Substitutions in a nanobody designed against the redox protein Fmp46

The target was the mitochondrial redox protein Fmp46 from Sordariomycetes, or possibly one domain of it. Its binding site combined a helical surface with neighboring strands and loops.

Target sequence: MFRFNKGLDIVTVFHKASSPASVRVTNLVKQVSANAQAGATLDQASDHSVQTEPGREPFELNITEDPPTTDQVQTILGYVGSGGIAKVIKGARDEKDALKRFKESKENFLRPLTVDWNKGKAIAGDNESEILKILNAKKSD

Starting nanobody sequence: QVQLQESGGGLVQPGGSLRLSCAASGTVSSLIVAGWYRQAPGKERELVASITSDGRTKYAESVEGRFTISRDNVKNTLYLQMNSLKPEDTAMYYCRDLVRNSWGQGTQVTVSS

In silico complex, binder last:
């Protein structure tokens, strides 16, 4: 009997298909996911005594155009911290204002936004190096 | 998939205490971002408390200082310690995985003299 069935980390990209920036972010995170899967397969097939460069663990990738729930927004705001709030919710001054604006219109939620729910990290926008940083990943050549 | 089952509800006098438990099970039993919600008759379901996988907590203003959320990652169990209970706390209490949008069946808490 398996007492501890550890699930994969979940990474969500809140996507807007009409946004070229969002398409670029989605493709980047898909690449990170694919590289993590390839690394896990090699590790399972290889001798564990052989040193390999550590990579990002595999994760479940959720790409969605659905708006987050209000409670998910609140969690994301906590992850980005005070300096990131306005990048998550258009025009927001602080977390309370951000939640109010989101409840008034879900269109105030800005995309793209990448969140690793398990590691407690989120980043708004399309900065590749910051996205790779929160995903604890390196870009493959 | 995660399955959630609440327990620990019941009838209690004002000022009393209860401890709710939520056991997570299934093919994936790890909680990610988990929370307790409540729904009083005729009202919408509202967040009471939430906890992230690294232990950061958030509380509704109406319960702050009286309720404590916690988790046991070995047992995959979420807890809600409810102290100084008031009649206004009477509700069905639900456990939820906020990331997977999974809900438990609920446990009734009734605060009445």
């Amino acid at each position: 009997m398996f007492r501890f069935n550890k699930g994969l980390d979940i990474v969500t990209v809140f996507h807007k298909a009409s946004s070229p920036a969002s398409v670029r972010v989605t493709n980047l995170v898909k690449q990170v996911s694919a590289n993590a899967q390839a690394g896990a397969t090699l590790d399972q097939a290889s001798d564990h005594s052989v040193q390999t460069e550590p990579g990002r663990e595999p994760f479940e990738l959720n790409i969605t155009e659905d708006p987050p729930t209000t409670d998910q927004v609140q969690t994301i705001l906590g992850y980005v911290g005070s300096g990131g709030i306005a990048k998550v919710i258009k025009g927001a001054r602080d977390e309370k204002d951000a939640l109010k604006r989101f409840k008034e219109s879900k269109e105030n939620f800005l995309r793209p936004l990448t969140v690793d729910w398990n590691k407690g990290k989120a980043i708004a926008g399309d900065n590749e190096s910051e996205i790779l940083k929160i995903l604890n990943a390196k870009k493959s050549d | 998939q995660v399955q959630l089952q609440e327990s620990g509800g019941g009838l209690v006098q004002p000022g009393g205490s209860l401890r709710l438990s939520c056991a997570a099970s299934g093919t994936v039993s790890s909680l990610i971002v988990a929370g307790w919600y409540r729904q009083a008759p005729g009202k919408e379901r509202e967040l009471v408390a939430s906890i992230t996988s690294d232990g950061r907590t958030k509380y509704a203003e109406s319960v702050e200082g009286r309720f404590t959320i916690s988790r046991d990652n070995v047992k995959n169990t979420l807890y809600l310690q409810m102290n100084s209970l008031k009649p206004e706390d009477t509700a069905m209490y639900y456990c939820r995985d906020l990331v997977r949008n999974s809900w438990g069946q609920g446990t009734q808490v009734t605060v009445s003299s």

All structures and outcomes described here were predicted computationally, and none was measured. Numbering is sequential along each chain, not by an antibody scheme, and all substitutions were in the binder.

Initially, binder I32 (CDR1) and V99 (CDR3) both lay against target I10 and W117. Binder Y37 (framework) and R96 (CDR3) engaged target D71 on the helical surface.

The first mutant was S29I+S53Q+K58D+V99I. S29 had grazed target N5, S53 had hydrogen-bonded to the target N118 backbone, K58 had contacted target Q74 and E95, and V99 had met target I10 and W117. So edited, the binder was predicted to bind far less strongly. It could not be placed reliably, so contacts offered no explanation.

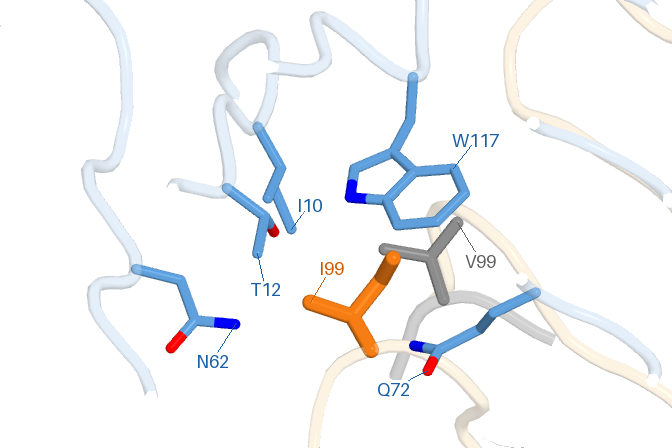
V99I near target I10, Q72 and W117, with the old side chain gray, the new one orange and target residues blue. Throughout, dashed lines are the polar contacts of just the one model drawn; the text counts only contacts that most of the models share.

In V28N+N101D, V28 (CDR1) had only brushed target N5 and G7, and N101 (CDR3) had lacked a stable partner. The computed effect was favorable for binding, and this mutant replaced the starting design as the incumbent. N28 lay against target L8 and hydrogen-bonded to its backbone and to target E60, while D101 grazed target T69. The amide's new bonds probably outweighed weakened contacts with target Y79 and E95, although neither substitution was tested alone.

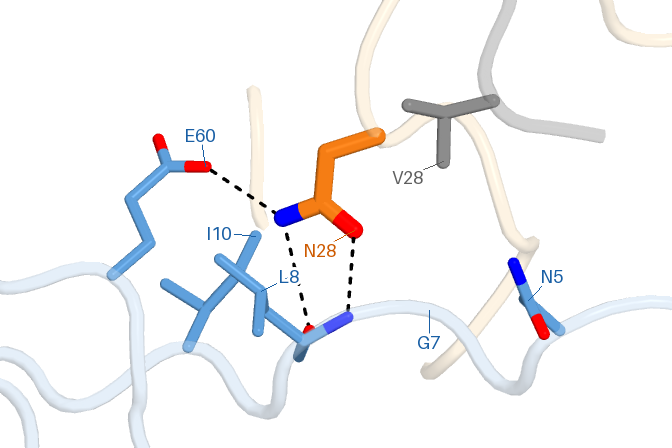
V28N near target G7, L8 and E60.

T52M+D101L replaced residues lightly touching target Y79 and T69, respectively. The predicted effect was weaker binding. M52 skimmed target Q74 and T75, L101 rested on target T69 and Q72, and polar contacts appeared elsewhere. These gains did not explain the decline.

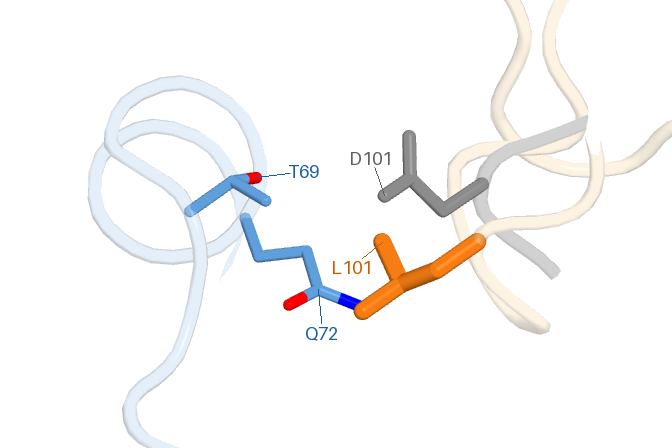
D101L near target T69 and Q72.

S30R+T52D altered marginal contacts with target G7 and Y79, respectively. Our model estimated that binding hardly changed, and the incumbent was kept. R30 hydrogen-bonded to the target G7 backbone and formed a salt bridge with target D9, while D52 found no lasting partner. Repulsion between R30 and target K139, and lost packing against target Q74 and T75, may have offset the gains.

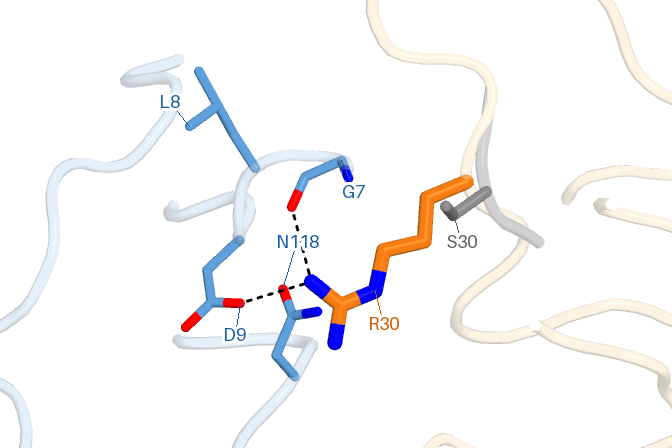
S30R near target G7, L8 and D9.

In S53A+V99E, S53 had bonded to the target N118 backbone, and V99 had packed against target I10 and W117. Computationally, the mutant bound far less favorably than the incumbent. No dependable complex emerged, but placing a carboxylate against a hydrophobic patch was a plausible cause.

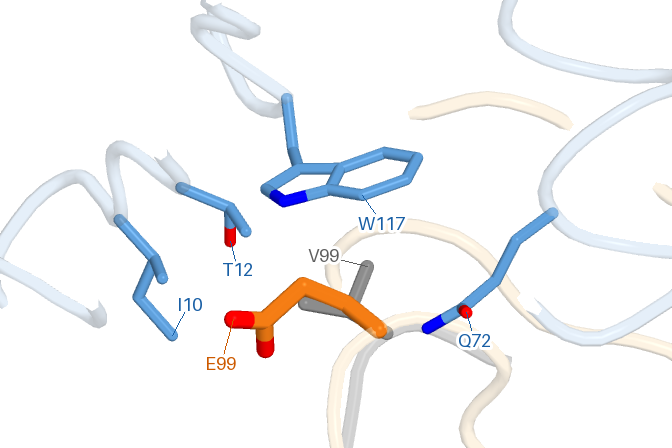
V99E near target I10, Q72 and W117.

I32L+R96L+L98M+R100Q changed one CDR1 and three CDR3 residues. I32 had contacted target I10, W117 and N118, R96 had paired with target D71, L98 had met target D71 and Q72, and R100 had lain against target I10. With these substitutions, the binder was expected to bind much less strongly. Its placement was uncertain, and no single cause could be identified.

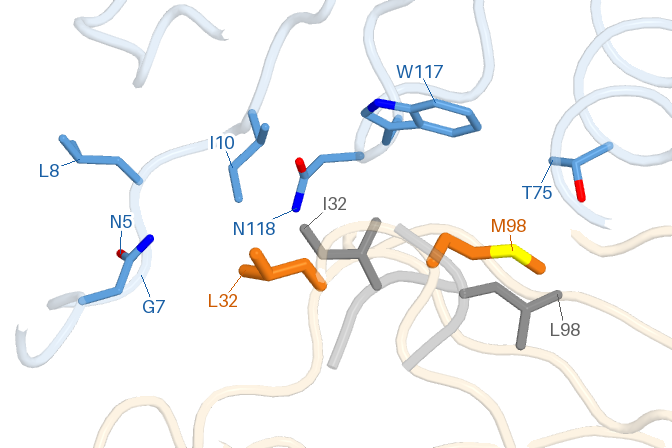
I32L and L98M near target I10, T75, W117 and N118.

In T52Y+R100L, T52 had brushed target Y79, and R100 had rested on target I10. The modelled effect was strongly unfavorable for binding. No reliable arrangement was found; the tyrosine ring may have crowded the target helix, although R100L could also have contributed.

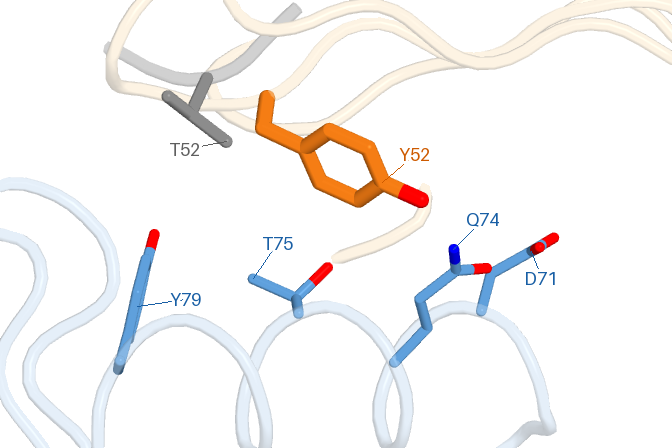
T52Y near target Q74, T75 and Y79.

S30R+T52D+S53G+D54I combined an earlier pair with two more CDR2 substitutions. S30 and T52 had grazed target G7 and Y79, S53 had bonded to target N118, and D54 had made no persistent contact. The predicted result was stronger binding, and the mutant became the incumbent. R30 paired with target D9, D52 packed against target Y79, the G53 backbone hydrogen-bonded to that tyrosine, and I54 met target K119. Binder V33 also reached target W117, and binder R100 left target I10 for a salt bridge with target E60. Because S30R+T52D alone had been neutral, the gain apparently required S53G, D54I or both, perhaps because flexible glycine and nonpolar isoleucine let the loop settle closer.

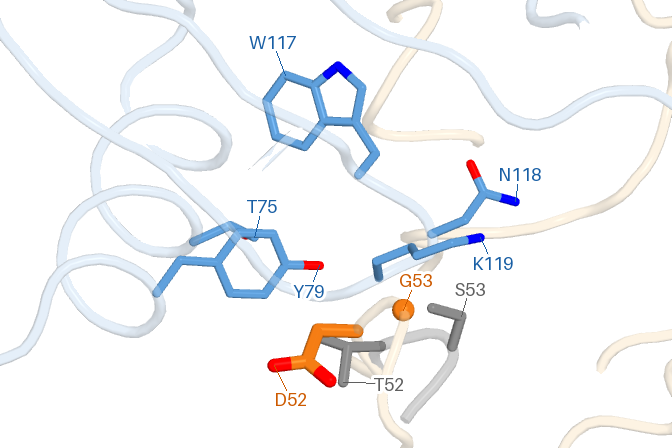
S53G and T52D near target Y79, N118 and K119.

In S29Q+D52W+V99F+R100M, S29 had lacked a stable partner, D52 had met target Y79, V99 had covered target I10 and W117, and R100 had paired with target E60. Our model estimated that these substitutions greatly diminished binding. It gave no trustworthy complex, possibly because two large aromatic rings could not fit where smaller residues had packed.

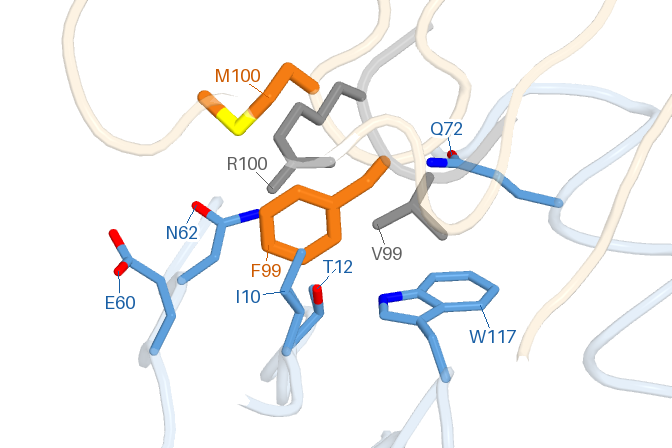
V99F and R100M near target I10, E60 and W117.

In K58R+V99I, K58 had contacted target Q74 and intermittently paired with target E95, while V99 had met target I10, W117 and Q72. Computationally, the mutant bound comparably to the incumbent, which was retained. Both new residues kept these contacts, consistent with their conserved charge or branched nonpolar shape.

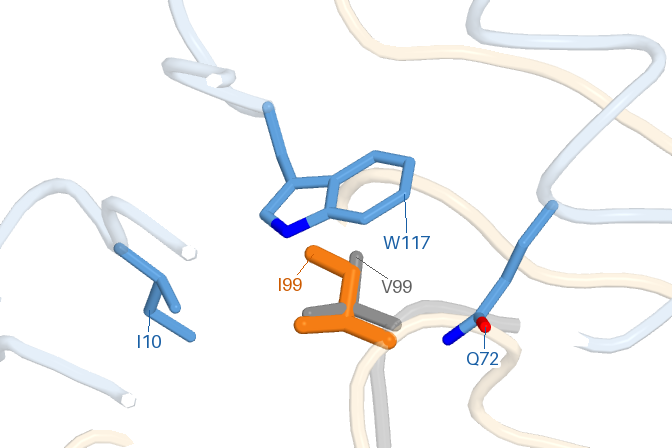
V99I near target I10, Q72 and W117.

In I32P+R96F, I32 had packed against target I10, W117 and N118, and R96 had formed a salt bridge with target D71. So edited, the binder was predicted to bind about as strongly, and the incumbent stayed. P32 preserved the packing, whereas F96 only skimmed target D71, and binder R100 lost its salt bridge. Added packing against target L8 and Q72 may have compensated, suggesting that the R96 salt bridge was not essential.

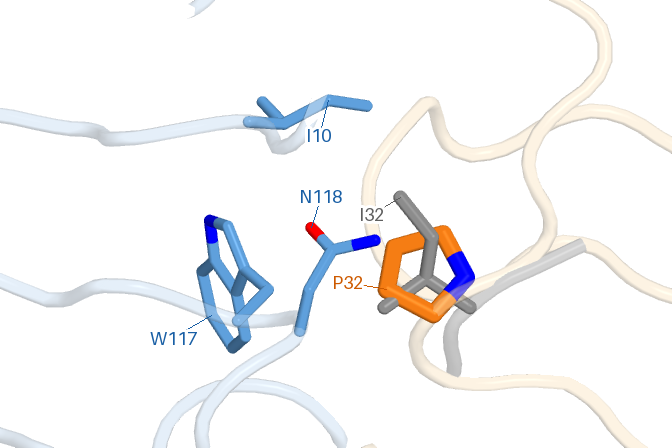
I32P near target I10, W117 and N118.

In S29A+D101N, S29 had made no lasting contact, and D101 had rested on target T69. The computed effect was neutral for binding, and neither substitution was kept. A29 remained unengaged and N101 brushed target T69, suggesting that both positions were peripheral.

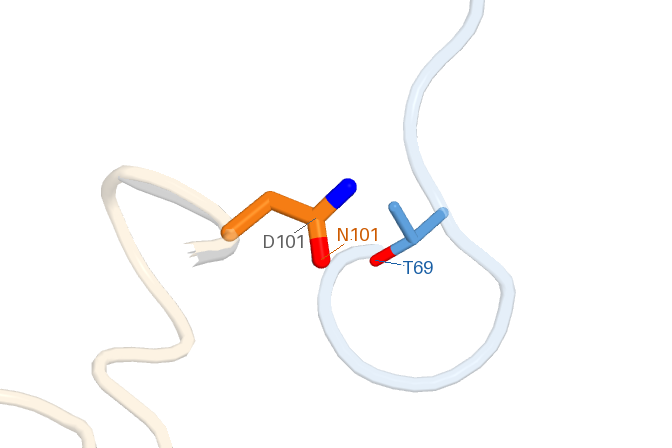
D101N near target T69.

I32L+V99I changed both residues that shared target I10 and W117. The expected effect was weaker binding. Both kept their contacts, and L32 also reached target D9. Binder G53 lost its backbone bond to target Y79, although binder R30 and D52 gained hydrogen bonds. Since V99I had been tolerated alongside K58R, leucine's shape or the pair's combined bulk may have shifted the loops.

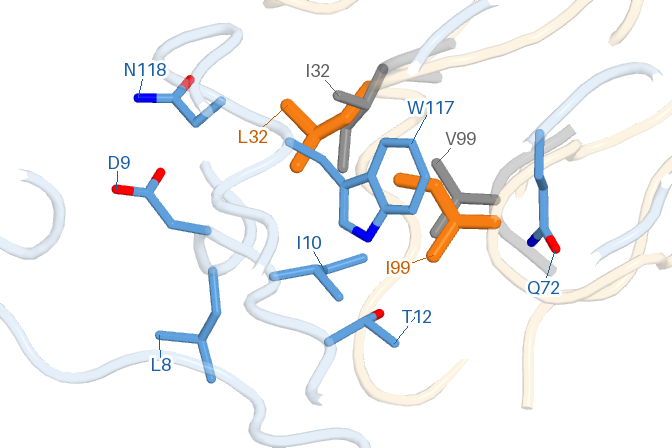
I32L and V99I near target D9, I10, W117 and N118.

In I32A+L98I, I32 had contacted target I10, W117 and N118, while L98 had packed against target D71 and bonded through its backbone to target Q72. Our model estimated that the pair boosted binding, making this mutant the incumbent. A32 retained target W117 and N118 but released I10, and I98 kept the leucine's contacts while adding packing against target Q72. Less bulk at 32, a better fit at 98, or both could have accounted for the gain.

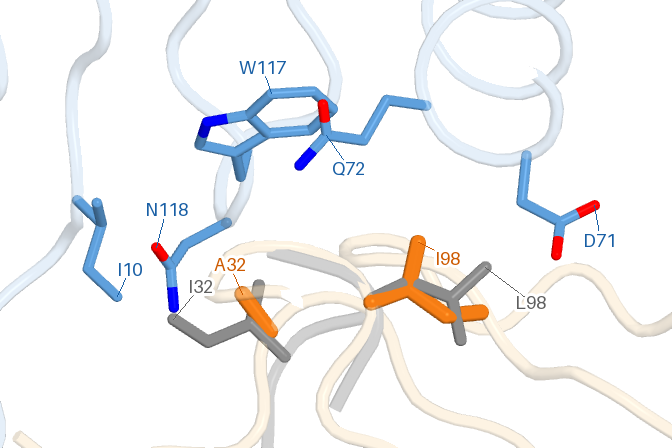
I32A and L98I near target D71, Q72, W117 and N118.

In G53R+R56M, the G53 backbone had hydrogen-bonded to target Y79, and R56 (CDR2) to the target G78 backbone. Computationally, the mutant bound less favorably than the incumbent. R53 lay against target N118, M56 had no stable partner, and binder D52 exchanged packing against target Y79 for a hydrogen bond. Losing the two original bonds probably loosened the hold of CDR2 on the helix.

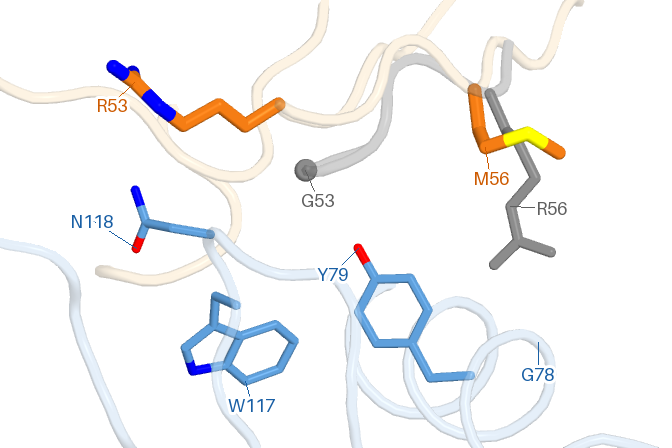
G53R and R56M near target G78, Y79 and N118.

In R96Y+V99E, R96 had paired with target D71, and V99 had packed against target I10 and W117. With these substitutions, the binder was predicted to bind far less strongly. It could not be positioned with confidence. An aromatic residue had been tolerated at 96 and both V99E mutants fared very poorly, making the charge at 99 the likelier cause.

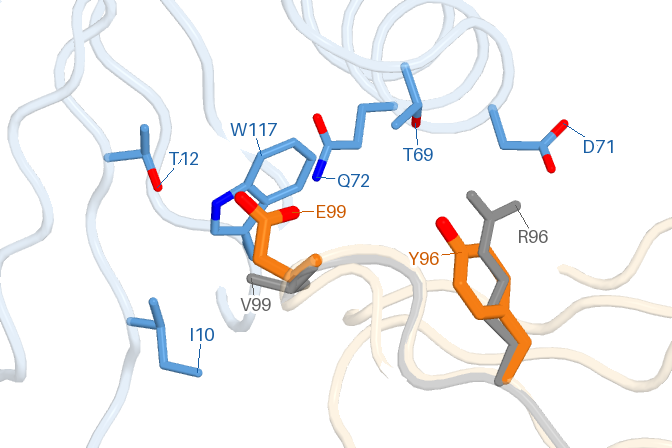
V99E and R96Y, laid onto the earlier design's pose, near target I10, D71, Q72 and W117.

The best design overall carried V28N+S30R+I32A+T52D+S53G+D54I+L98I+N101D. It had a confidently modelled interface and was predicted to bind far better than the starting nanobody.

Final sequence: QVQLQESGGGLVQPGGSLRLSCAASGTNSRLAVAGWYRQAPGKERELVASIDGIGRTKYAESVEGRFTISRDNVKNTLYLQMNSLKPEDTAMYYCRDIVRDSWGQGTQVTVSS

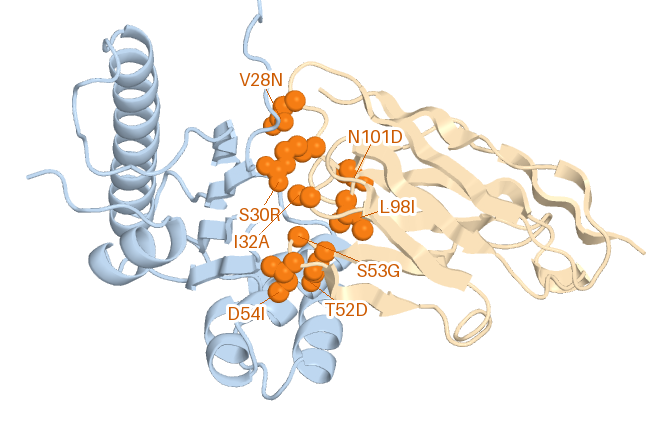
The final complex, with the target pale blue, the binder pale orange and side chains that differ from the start as orange spheres.

The predictions favored a compact nonpolar center over target I10 and W117, with valine or isoleucine at binder 99, supported by binder V33 and alanine at 32. Along the target helix, they favored binder I98 against target D71 and Q72, with Y37 and the apparently replaceable R96 also engaging D71. In CDR2, the preferred combination placed D52 and G53 against target Y79, I54 near target K119, and R56 at the target G78 backbone. Polar partners completed the interface: binder N28 for target L8 and E60, and arginines at 30 and 100 for target D9 and E60.

The predictions disfavored mutants with glutamate or phenylalanine at binder 99, leucine at 32, large side chains at 52, or glutamine, alanine or arginine at 53. Because substitutions were always made in groups, these preferences at individual positions remain inferences.